An isoleucine in a loop near the N-terminus marks the centre of the site on the target, a DUF4258 domain-containing protein from Staphylococcaceae. The binder is an antibody Fv. All structures and binding outcomes here are predictions drawn from modelled interfaces, not measurements.

Target: MVNKGVKTAIKSISKHALQRAGQRGITKTMMANTIKNGVKYTDKKTGAKILYDKSNGTTLVIKNNTVVTSYIQKTPKKVWRKGH

Starting Fv: VH: EVQLLESGGGLVQPGGSLRLSCAASGFTFSDYGMSWVRQAPGKGLEWVSSISSSGGSTYYADSVKGRFTISRDNSKNTLYLQMNSLRAEDTAVYYCARGTPNVGASPGGIDVWGQGTTVTVSS VL: QAVLTQPASLSASPGASASLTCTLRSGIDVDRRIIYWYQQKPGSPPQYLLRYLFDSFKQQGSGVPSRFSGSKDASANAGILLISGLQSEDEADYYCMIWHDDGLVFGGGTKLTVL

The two are predicted to dock like this:
């Protein structure tokens, strides 16, 4: 899987991201799996790094090595650039 | 077997300089962020500096900023710490340390430690 | 104000359990940070024990016995290292660590005595 070519260090998970995960049915297991194995994108608009689990749509937005939000996205957004 | 071997420690007067080296083996050095951590006699662990796997990002403790420079040579599997303007407070064992497996960039965790090299700064 | 605070010493009997705490400074939420734990015996470098964020995101260090485990006490804002079935070789200094701001921060360490 794509994870082997690029690694993202995680410092922390924000309070907002944990609250959103709870509200959106994203379990800690889903977050952990997305951090470990997610496909990496860069959001062209914001420069944010995206970790995406294509099997269930779990999406983690990373800024400054912090998961700043989480949500479900069925397919990658048009503004996401794969790899970085 | 993963190994980290520090060298370059010694006795130096205040204001002097030393360059520490850390030879790495048993893993793909260029895949890992690296750190220096020191421990003064009878004291706890103090992070000094970290460098990303590519060398593109460096990080320093406030106590060493402007005096110490971390670098790496991925072709030689070697980590360096250039220490300038040394002070008595820099006296410590200096450990070379490797980042944890699922954190490819530094700083991250530390999962492998070297044996340390001793730096003594004394008049 | 220290970023991480550990008690200076702790004593426990062989076969018992020891619960070592690592309290984060007010304003840093333990529930949102990965807590790393290290063991250091006299005359030796530190060794990586484990890291803990949640039960689904944790890792045991290579060769570290399962009687070492991590957890958190959210009400105390603390990371916890639990050592069950204490053995004489567990007598050591124990450090916690987090990635905070642009660097790594260690706690002051706890000397565990097994009597």
């Amino acid at each position: 899987m794509v994870n082997k070519g690029v690694k993202t260090a995680i410092k922390s998970i924000s309070k907002h991201a944990l609250q959103r995960a709870g509200q959106r049915g994203i379990t800690k297991t889903m977050m952990a799996n997305t951090i470990k194995n997610g496909v990496k994108y860069t959001d062209k608009k914001t420069g944010a790094k995206i970790l995406y689990d294509k099997s269930n749509g779990t999406t983690l937005v990373i800024k400054n090595n912090t998961v700043v939000t989480s949500y479900i996205q069925k397919t990658p957004k048009k503004v996401w650039r794969k790899g970085h | 077997e993963v190994q980290l071997l520090e060298s370059g420690g010694g006795l130096v007067q205040p204001g002097g300089s030393l360059r520490l080296s850390c030879a790495a083996s048993g893993f793909t050095f260029s895949d890992y962020g690296m750190s220096w951590v020191r421990q003064a006699p009878g004291k706890g662990l103090e992070w000094v500096s970290s460098i990303s796997s590519s060398g593109g990002s460096t990080y320093y403790a406030d106590s060493v900023k402007g005096r110490f420079t971390i670098s790496r040579d991925n072709s030689k599997n070697t980590l360096y710490l250039q220490m300038n303007s040394l002070r008595a407070e820099d006296t410590a064992v200096y450990y070379c340390a490797r980042g944890t497996p699922n954190v490819g960039a530094s700083p991250g965790g530390i999962d492998v430690w070297g044996q340390g090299t001793t730096v003594t700064v004394s008049s | 104000q220290a970023v991480l605070t550990q008690p200076a010493s702790l004593s426990a009997s062989p076969g018992a359990s020891a619960s070592l705490t690592c309290t984060l400074r007010s304003g840093i939420d333990v529930d949102r940070r990965i807590i790393y734990w290290y063991q250091q015996k006299p005359g030796s470098p530190p060794q990586y024990l484990l890291r803990y964020l949640f039960d689904s995101f944790k890792q045991q260090g290579s060769g570290v016995p399962s009687r070492f485990s991590g957890s958190k006490d959210a009400s105390a804002n603390a990371g916890i290292l639990l050592i069950s079935g204490l053995q004489s070789e567990d007598e050591a200094d124990y450090y916690c660590m987090i990635w905070h701001d642009d660097g790594l921060v260690f706690g002051g360490g706890t000397k565990l005595t097994v009597l």

Numbering is sequential along each chain; H: and L: mark heavy- and light-chain residues, and unprefixed residues belong to the target. Initially the light chain holds the interface, with CDR-L1 and CDR-L2 converging on that isoleucine, Ile13. Each round mutates the current lead, at first the starting Fv, and only improvements are carried forward.

In round 1, the likely effect of L:p.Trp99Asp/L:p.Leu104Phe is that predicted binding gets neither stronger nor weaker. In CDR-L3, L:Trp99 lies against Ala9, Ile10, Lys11 and Asn65, whereas aspartate keeps only Lys11. The pose shifts, L:Asp101 loses its backbone hydrogen bond to Lys11, and neither residue at L:104 makes steady contact. Attraction between aspartate and lysine may offset the lost packing.

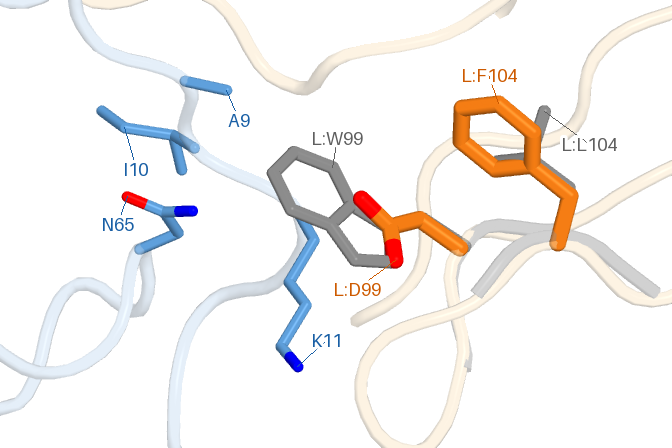
L:p.Trp99Asp/L:p.Leu104Phe with Ala9 to Lys11 and Asn65; old side chains are gray, new ones orange and target residues blue. Throughout, dashed lines are the polar contacts of just the one model drawn; only those that persist from model to model count as bonds in the text.

Round 2 evaluates L:p.Arg33Leu/L:p.Leu53Ile, and the result is a far looser predicted binder than the current lead. L:Arg33 rests on Ser12 and L:Leu53 on Ile13, but the variant cannot be placed reliably. Either the loss of a long polar side chain or β-branching beside Ile13 could be responsible.

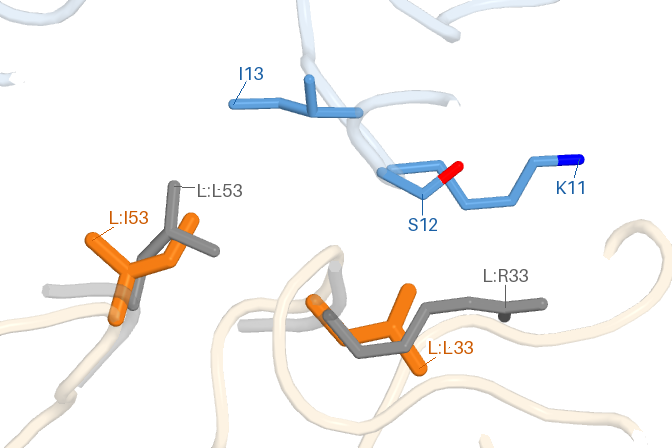
L:p.Arg33Leu/L:p.Leu53Ile overlaid on the earlier pose, with Lys11, Ser12 and Ile13.

In round 3, L:p.Ser56Asp is predicted to destabilize the complex greatly. In CDR-L2, L:Ser56 hydrogen-bonds to the Lys28 backbone and touches Thr29 on a target helix. No dependable pose emerges with aspartate, which is larger and lacks the hydroxyl donor that this spot may require.

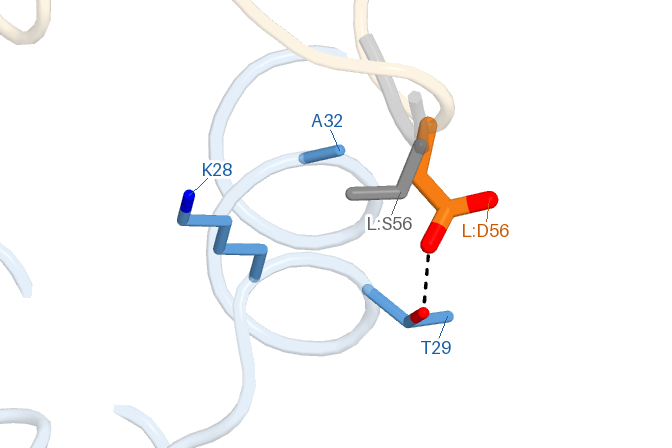
L:p.Ser56Asp with Lys28, Thr29 and Ala32.

In round 4, H:p.Ala105Met/L:p.Ser56Arg, placed in the current lead, shifts predicted binding very unfavorably. H:Ala105 has no steady contact to lose, while the L:Ser56 hydroxyl is again removed, and the pose becomes uncertain. Poor results with both charges suggest that small size matters at L:56, although the methionine may contribute.

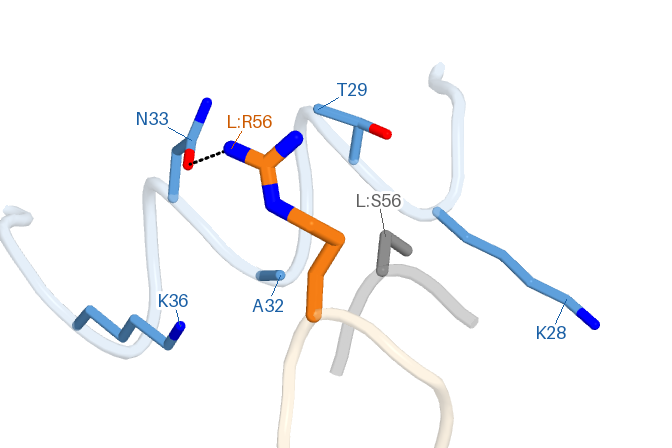
L:p.Ser56Arg with Lys28, Thr29, Ala32 and Lys36.

The round 5 variant, L:p.Ile34Val/L:p.Leu53Ser, is a much weaker predicted binder than the current lead. L:Ile34 only grazes Ile10 and Lys11, while L:Leu53 covers Ile13. Shortening both plausibly strips hydrophobic cover from the target loop, though no reliable model of the variant confirms this.

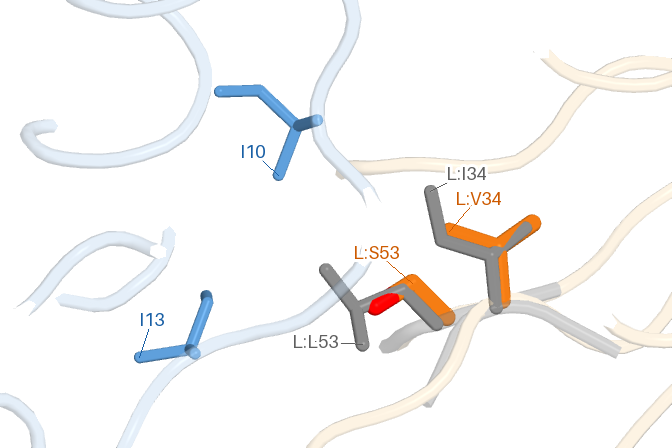
L:p.Ile34Val/L:p.Leu53Ser overlaid on the earlier pose, with Ile10 and Ile13.

In round 6, the predicted effect of H:p.Ala105Leu/L:p.Trp99Tyr is weaker binding. Tyrosine replaces the indole lying along Ala9 to Lys11 and Asn65, and the binding mode is left unresolved. Since aspartate is tolerated at L:99 in round 1, losing tryptophan seems an insufficient explanation; tyrosine itself or the leucine in CDR-H3 may fit poorly.

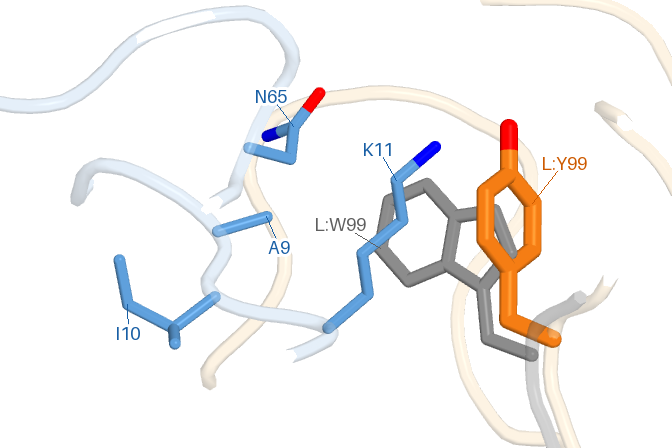
L:p.Trp99Tyr with Ala9, Ile10, Lys11 and Asn65.

Round 7 evaluates L:p.Ile34Met, which yields a looser predicted binder. The CDR-L1 isoleucine sits at the edge of contact with Ile10 and Lys11, and methionine gives no trustworthy pose. A long, flexible side chain may support this loop less well than a branched one.

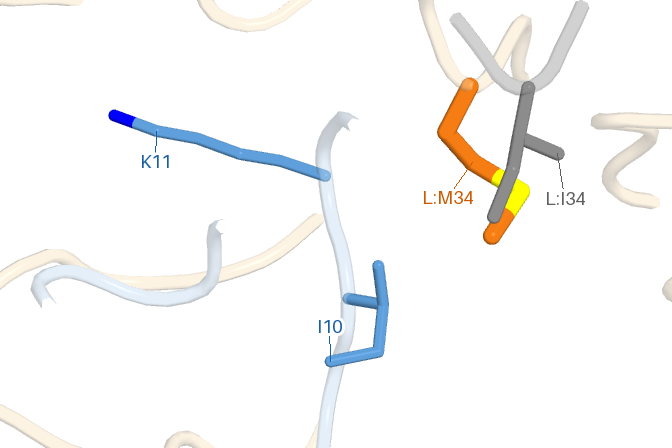
L:p.Ile34Met with Ile10 and Lys11.

In round 8, L:p.Asp31Phe/L:p.Phe54Asn strongly destabilizes the modelled complex. L:Phe54 spans Ile13 and Lys28, whereas L:Asp31 has no regular partner. The variant's placement is unclear, but a small amide probably cannot replace that nonpolar surface, and the new ring at L:31 may carry its own cost.

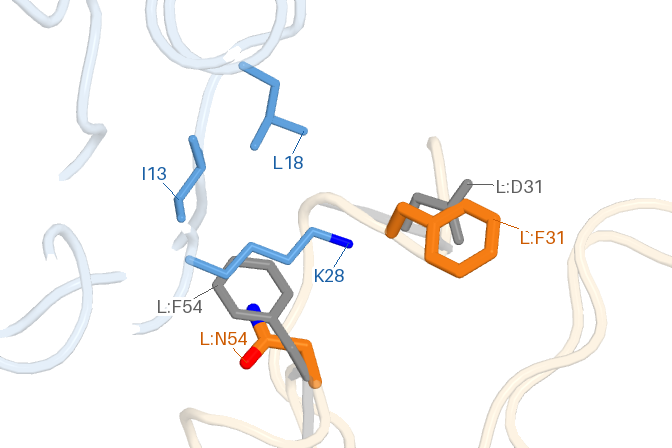
L:p.Asp31Phe/L:p.Phe54Asn overlaid on the earlier pose, with Ile13, Leu18 and Lys28.

In round 9, placing L:p.Phe57Ile in the current lead shifts computed binding sharply for the worse. L:Phe57 lies along the helix at Ala32, Ile35 and Lys36, and the isoleucine variant finds no convincing pose. Hydrophobicity alone appears insufficient without the ring's reach and flat face.

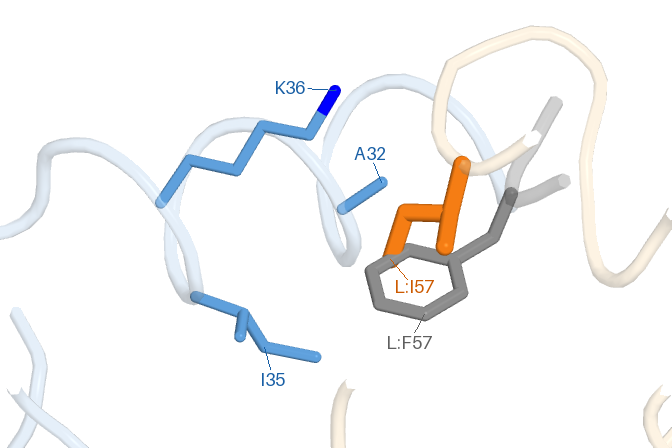
L:p.Phe57Ile with Ala32, Ile35 and Lys36.

The round 10 variant, H:p.Ala105Asp, is a stronger predicted binder than the current lead and replaces it. Where alanine makes no lasting contact, aspartate forms a salt bridge with Lys49. This probably gives CDR-H3 a foothold on the lysine-rich target's β-strands.

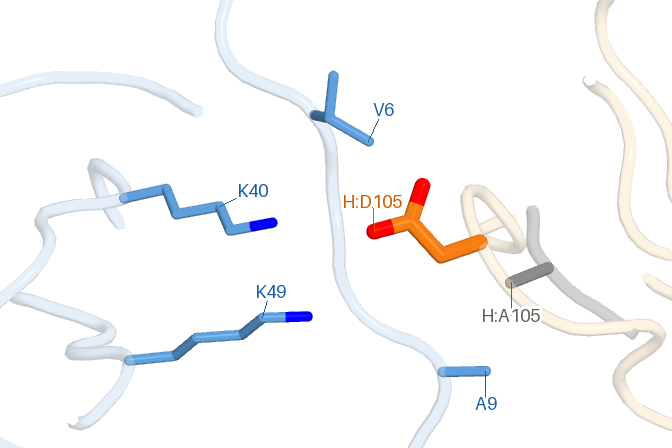
H:p.Ala105Asp with Val6, Ala9, Lys40 and Lys49.

In round 11, the expected effect of H:p.Thr100Asn/H:p.Gly104Phe is stronger binding, and both mutations are kept. H:Gly104 merely brushes Val6 and Lys7; in a shifted pose, phenylalanine settles among Thr8, Lys40, Lys49, Leu51 and Ile62. H:Val103 gains packing and a backbone hydrogen bond with Lys40, and L:Ile34 closes onto Ile10. Burying the ring among aliphatic residues and lysine stems is a plausible cause, but H:Asn100, though without steady contact, may help shape the loop.

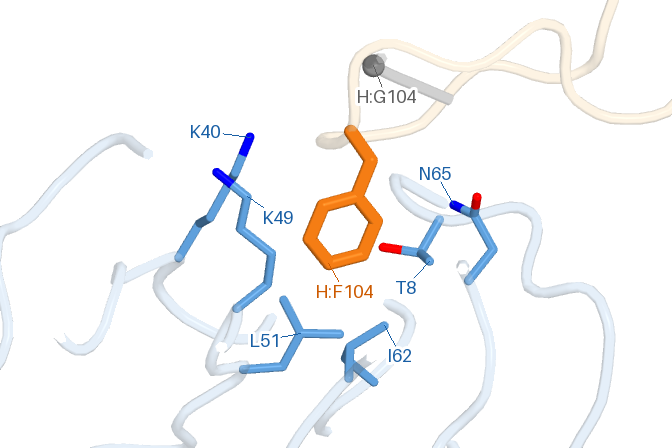
H:p.Gly104Phe with Lys40, Lys49, Leu51 and Ile62, the old binder overlaid on the new pose.

Round 12 evaluates H:p.Asn102Gly/L:p.Ile34Leu, giving a tighter predicted binder that becomes the current lead. H:Asn102 pairs with the Lys7 backbone and contacts Thr8 and Ala9, whereas glycine only skims Ala9 and Asn65. L:Leu34 trades packing on Ile10 for light contact with Ala9 to Lys11. Nearby, H:Pro101 gains a main-chain hydrogen bond with Ala9, H:Val103 leaves Lys7 and gains a backbone hydrogen bond to Asn65, and H:Ser106 meets Asn65, while L:Arg33 releases Ser12. Glycine may let CDR-H3 settle more closely, although the two mutations are not separated.

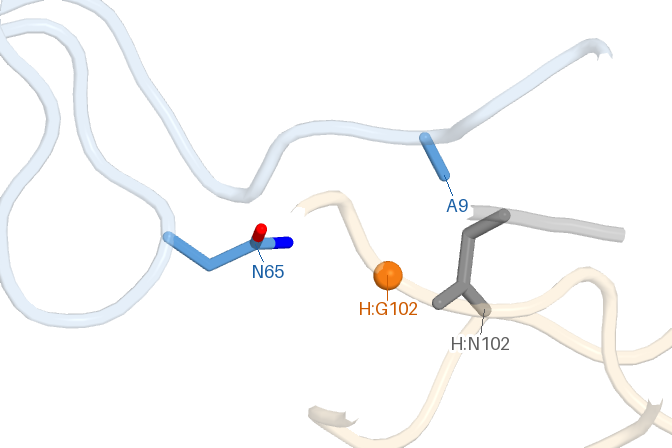
H:p.Asn102Gly with Ala9 and Asn65, the old binder overlaid on the new pose.

In round 13, L:p.Arg32Tyr/L:p.Leu53Trp is expected to destabilize the complex severely. L:Arg32 hydrogen-bonds to the Ile13 backbone and extends across Ile13, Ser14, Lys15 and Leu18, and L:Leu53 also abuts Ile13. The variant has no credible pose, perhaps because bulky aromatics crowd this closely fitted region.

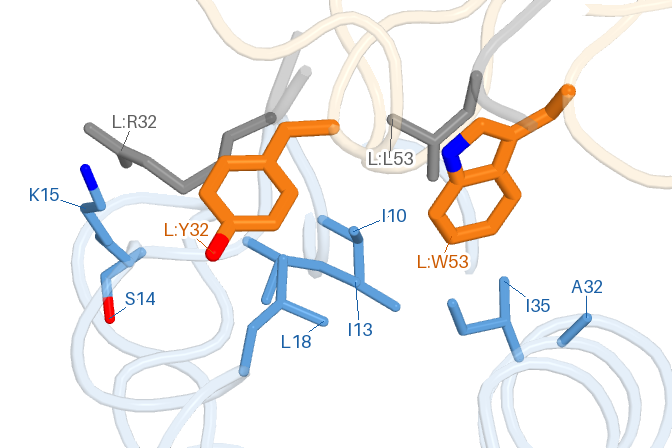
L:p.Arg32Tyr/L:p.Leu53Trp with Ile13, Ser14, Lys15 and Leu18.

In round 14, H:p.Asp31Ser/H:p.Tyr32Thr, placed in the current lead, shifts predicted binding favorably and is retained. Neither original CDR-H1 residue engages the target consistently; serine now lightly touches Met1 and Asn3, and threonine Asn3 and Val6. H:Thr28 gains a backbone hydrogen bond to Asn3, H:Pro101 reaches Val6 and H:Val103 reaches Ile62. Smaller side chains may make room for the target's N-terminus.

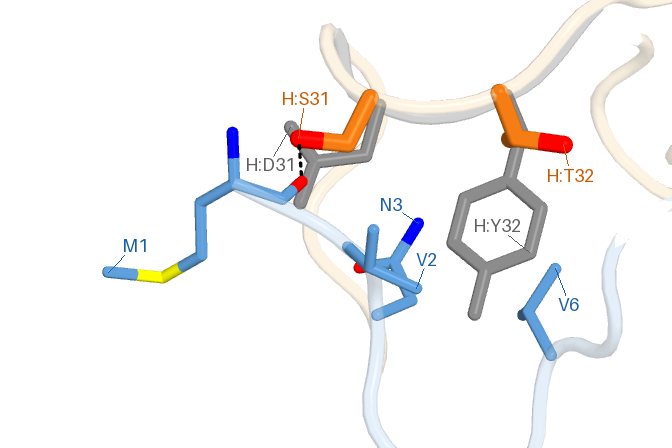
H:p.Asp31Ser/H:p.Tyr32Thr with Met1, Val2, Asn3 and Val6.

The round 15 variant, H:p.Gly102Arg/L:p.Phe54Gly, is a far weaker predicted binder than the current lead. It removes the ring over Ile13 and Lys28 and adds a large cation near Ala9 and Asn65. Either change could be costly, and no pose is secure enough to distinguish them.

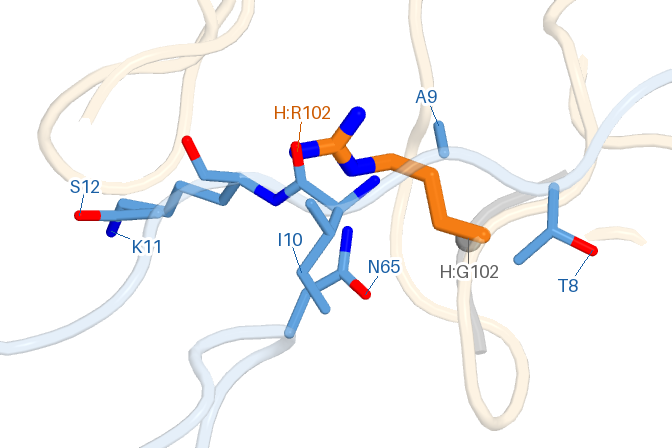
H:p.Gly102Arg overlaid on the earlier pose, with Thr8 to Ser12 and Asn65.

In round 16, the computed effect of H:p.Arg98Ser/H:p.Pro107Ala is much weaker binding. H:Arg98 and H:Pro107 make only glancing contact with Val6 and Asn65, respectively, and their replacements make none steadily. The pose moves: L:Leu34 gains a main-chain hydrogen bond with Lys11, but H:Thr28 loses its backbone bond to Asn3 and H:Pro101 its hold on Val6 and Ala9. The original pair may therefore act indirectly, by bracing CDR-H3.

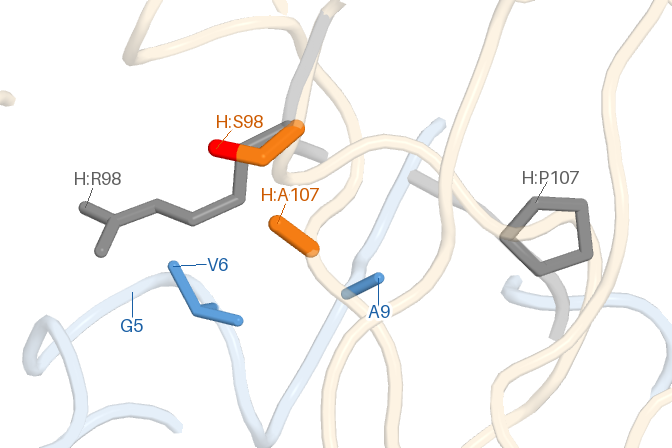
H:p.Arg98Ser/H:p.Pro107Ala with Gly5, Val6 and Ala9, the old binder overlaid on the new pose.

Round 17 evaluates H:p.Val103Met/H:p.Asp111Ile, and the resulting binder is predicted to be looser. Methionine exchanges valine's contacts at Ile62 and Asn65 for packing against Lys40 and Leu51 and a backbone hydrogen bond to Lys40, while H:Ile111 newly grazes Val6. The backbone bonds from H:Thr28 to Asn3 and H:Pro101 to Ala9 disappear, and H:Phe104 loses Ile50. The longer side chain may compete with its aromatic neighbor.

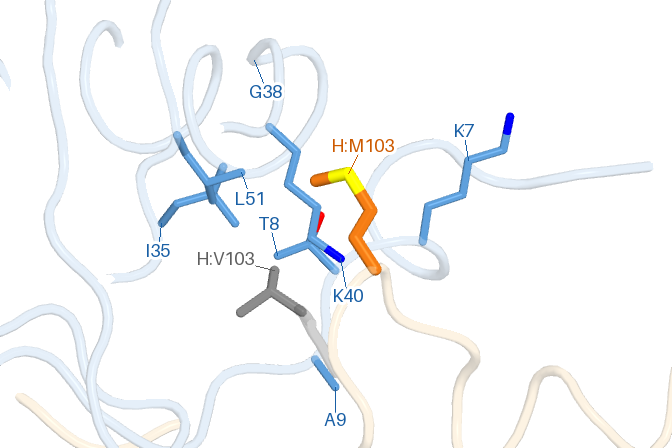
H:p.Val103Met with Thr8, Ala9, Lys40 and Leu51.

In round 18, L:p.Phe57Thr destabilizes the modelled complex. The ring by now covers Ile10, Ala32, Ile35 and Lys36, of which threonine keeps only Ala32. H:Phe104 also loses Ile50 and Leu51, and gains elsewhere, including a hydrogen bond from H:Ser106 to Asn65, apparently do not compensate. As with isoleucine, a smaller β-branched residue seems unable to span this helix face.

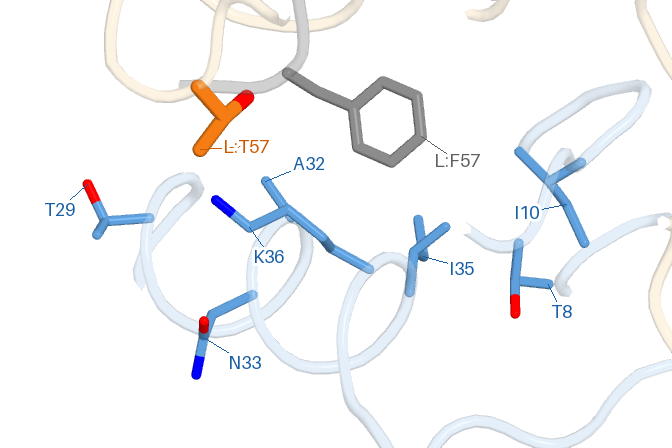
L:p.Phe57Thr with Ile10, Ala32, Ile35 and Lys36.

The best design is the round 14 lead, predicted to bind far better than the starting Fv. It carries H:p.Asp31Ser/H:p.Tyr32Thr in CDR-H1, H:p.Thr100Asn/H:p.Asn102Gly/H:p.Gly104Phe/H:p.Ala105Asp in CDR-H3 and L:p.Ile34Leu in CDR-L1, and its interface is modelled with confidence.

Final Fv: VH: EVQLLESGGGLVQPGGSLRLSCAASGFTFSSTGMSWVRQAPGKGLEWVSSISSSGGSTYYADSVKGRFTISRDNSKNTLYLQMNSLRAEDTAVYYCARGNPGVFDSPGGIDVWGQGTTVTVSS VL: QAVLTQPASLSASPGASASLTCTLRSGIDVDRRLIYWYQQKPGSPPQYLLRYLFDSFKQQGSGVPSRFSGSKDASANAGILLISGLQSEDEADYYCMIWHDDGLVFGGGTKLTVL

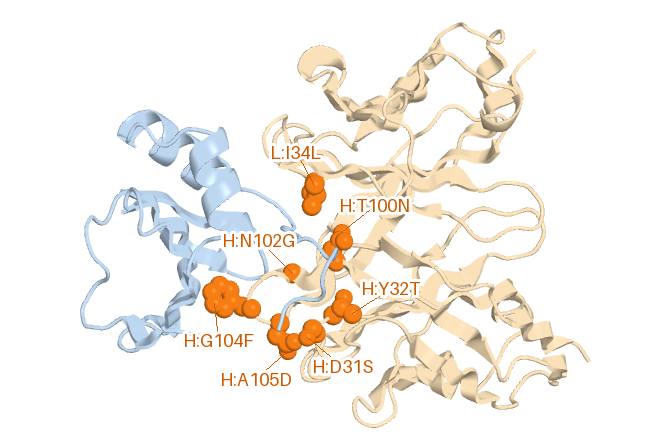
The final complex, with the target pale blue, the binder pale orange and side chains that differ from the start as orange spheres.

The predictions favor a light chain that encloses Ile13 with the long, hydrogen-bonding L:Arg32, aliphatic L:Leu53 and aromatic L:Phe54, and meets the helix with small L:Ser56 and the broad ring of L:Phe57. In the heavy chain, they favor an aromatic at H:104 against the strands around Leu51 and Ile62, beside compact H:Val103 and flexible H:Gly102, in a loop making backbone hydrogen bonds to Ala9 and Asn65. Small polar residues at H:31 and H:32 accompany the bonding of H:Thr28 to Asn3. Aspartate at H:105 helps when introduced, although its salt bridge is not among the final contacts.

The predictions disfavor charge at L:56, smaller β-branched residues at L:57 and methionine at L:34. On the less direct evidence of paired mutations, they also disfavor reshaping the side chains around Ile13, enlarging H:102 or H:103, and replacing H:Arg98 and H:Pro107, however little those two touch the target.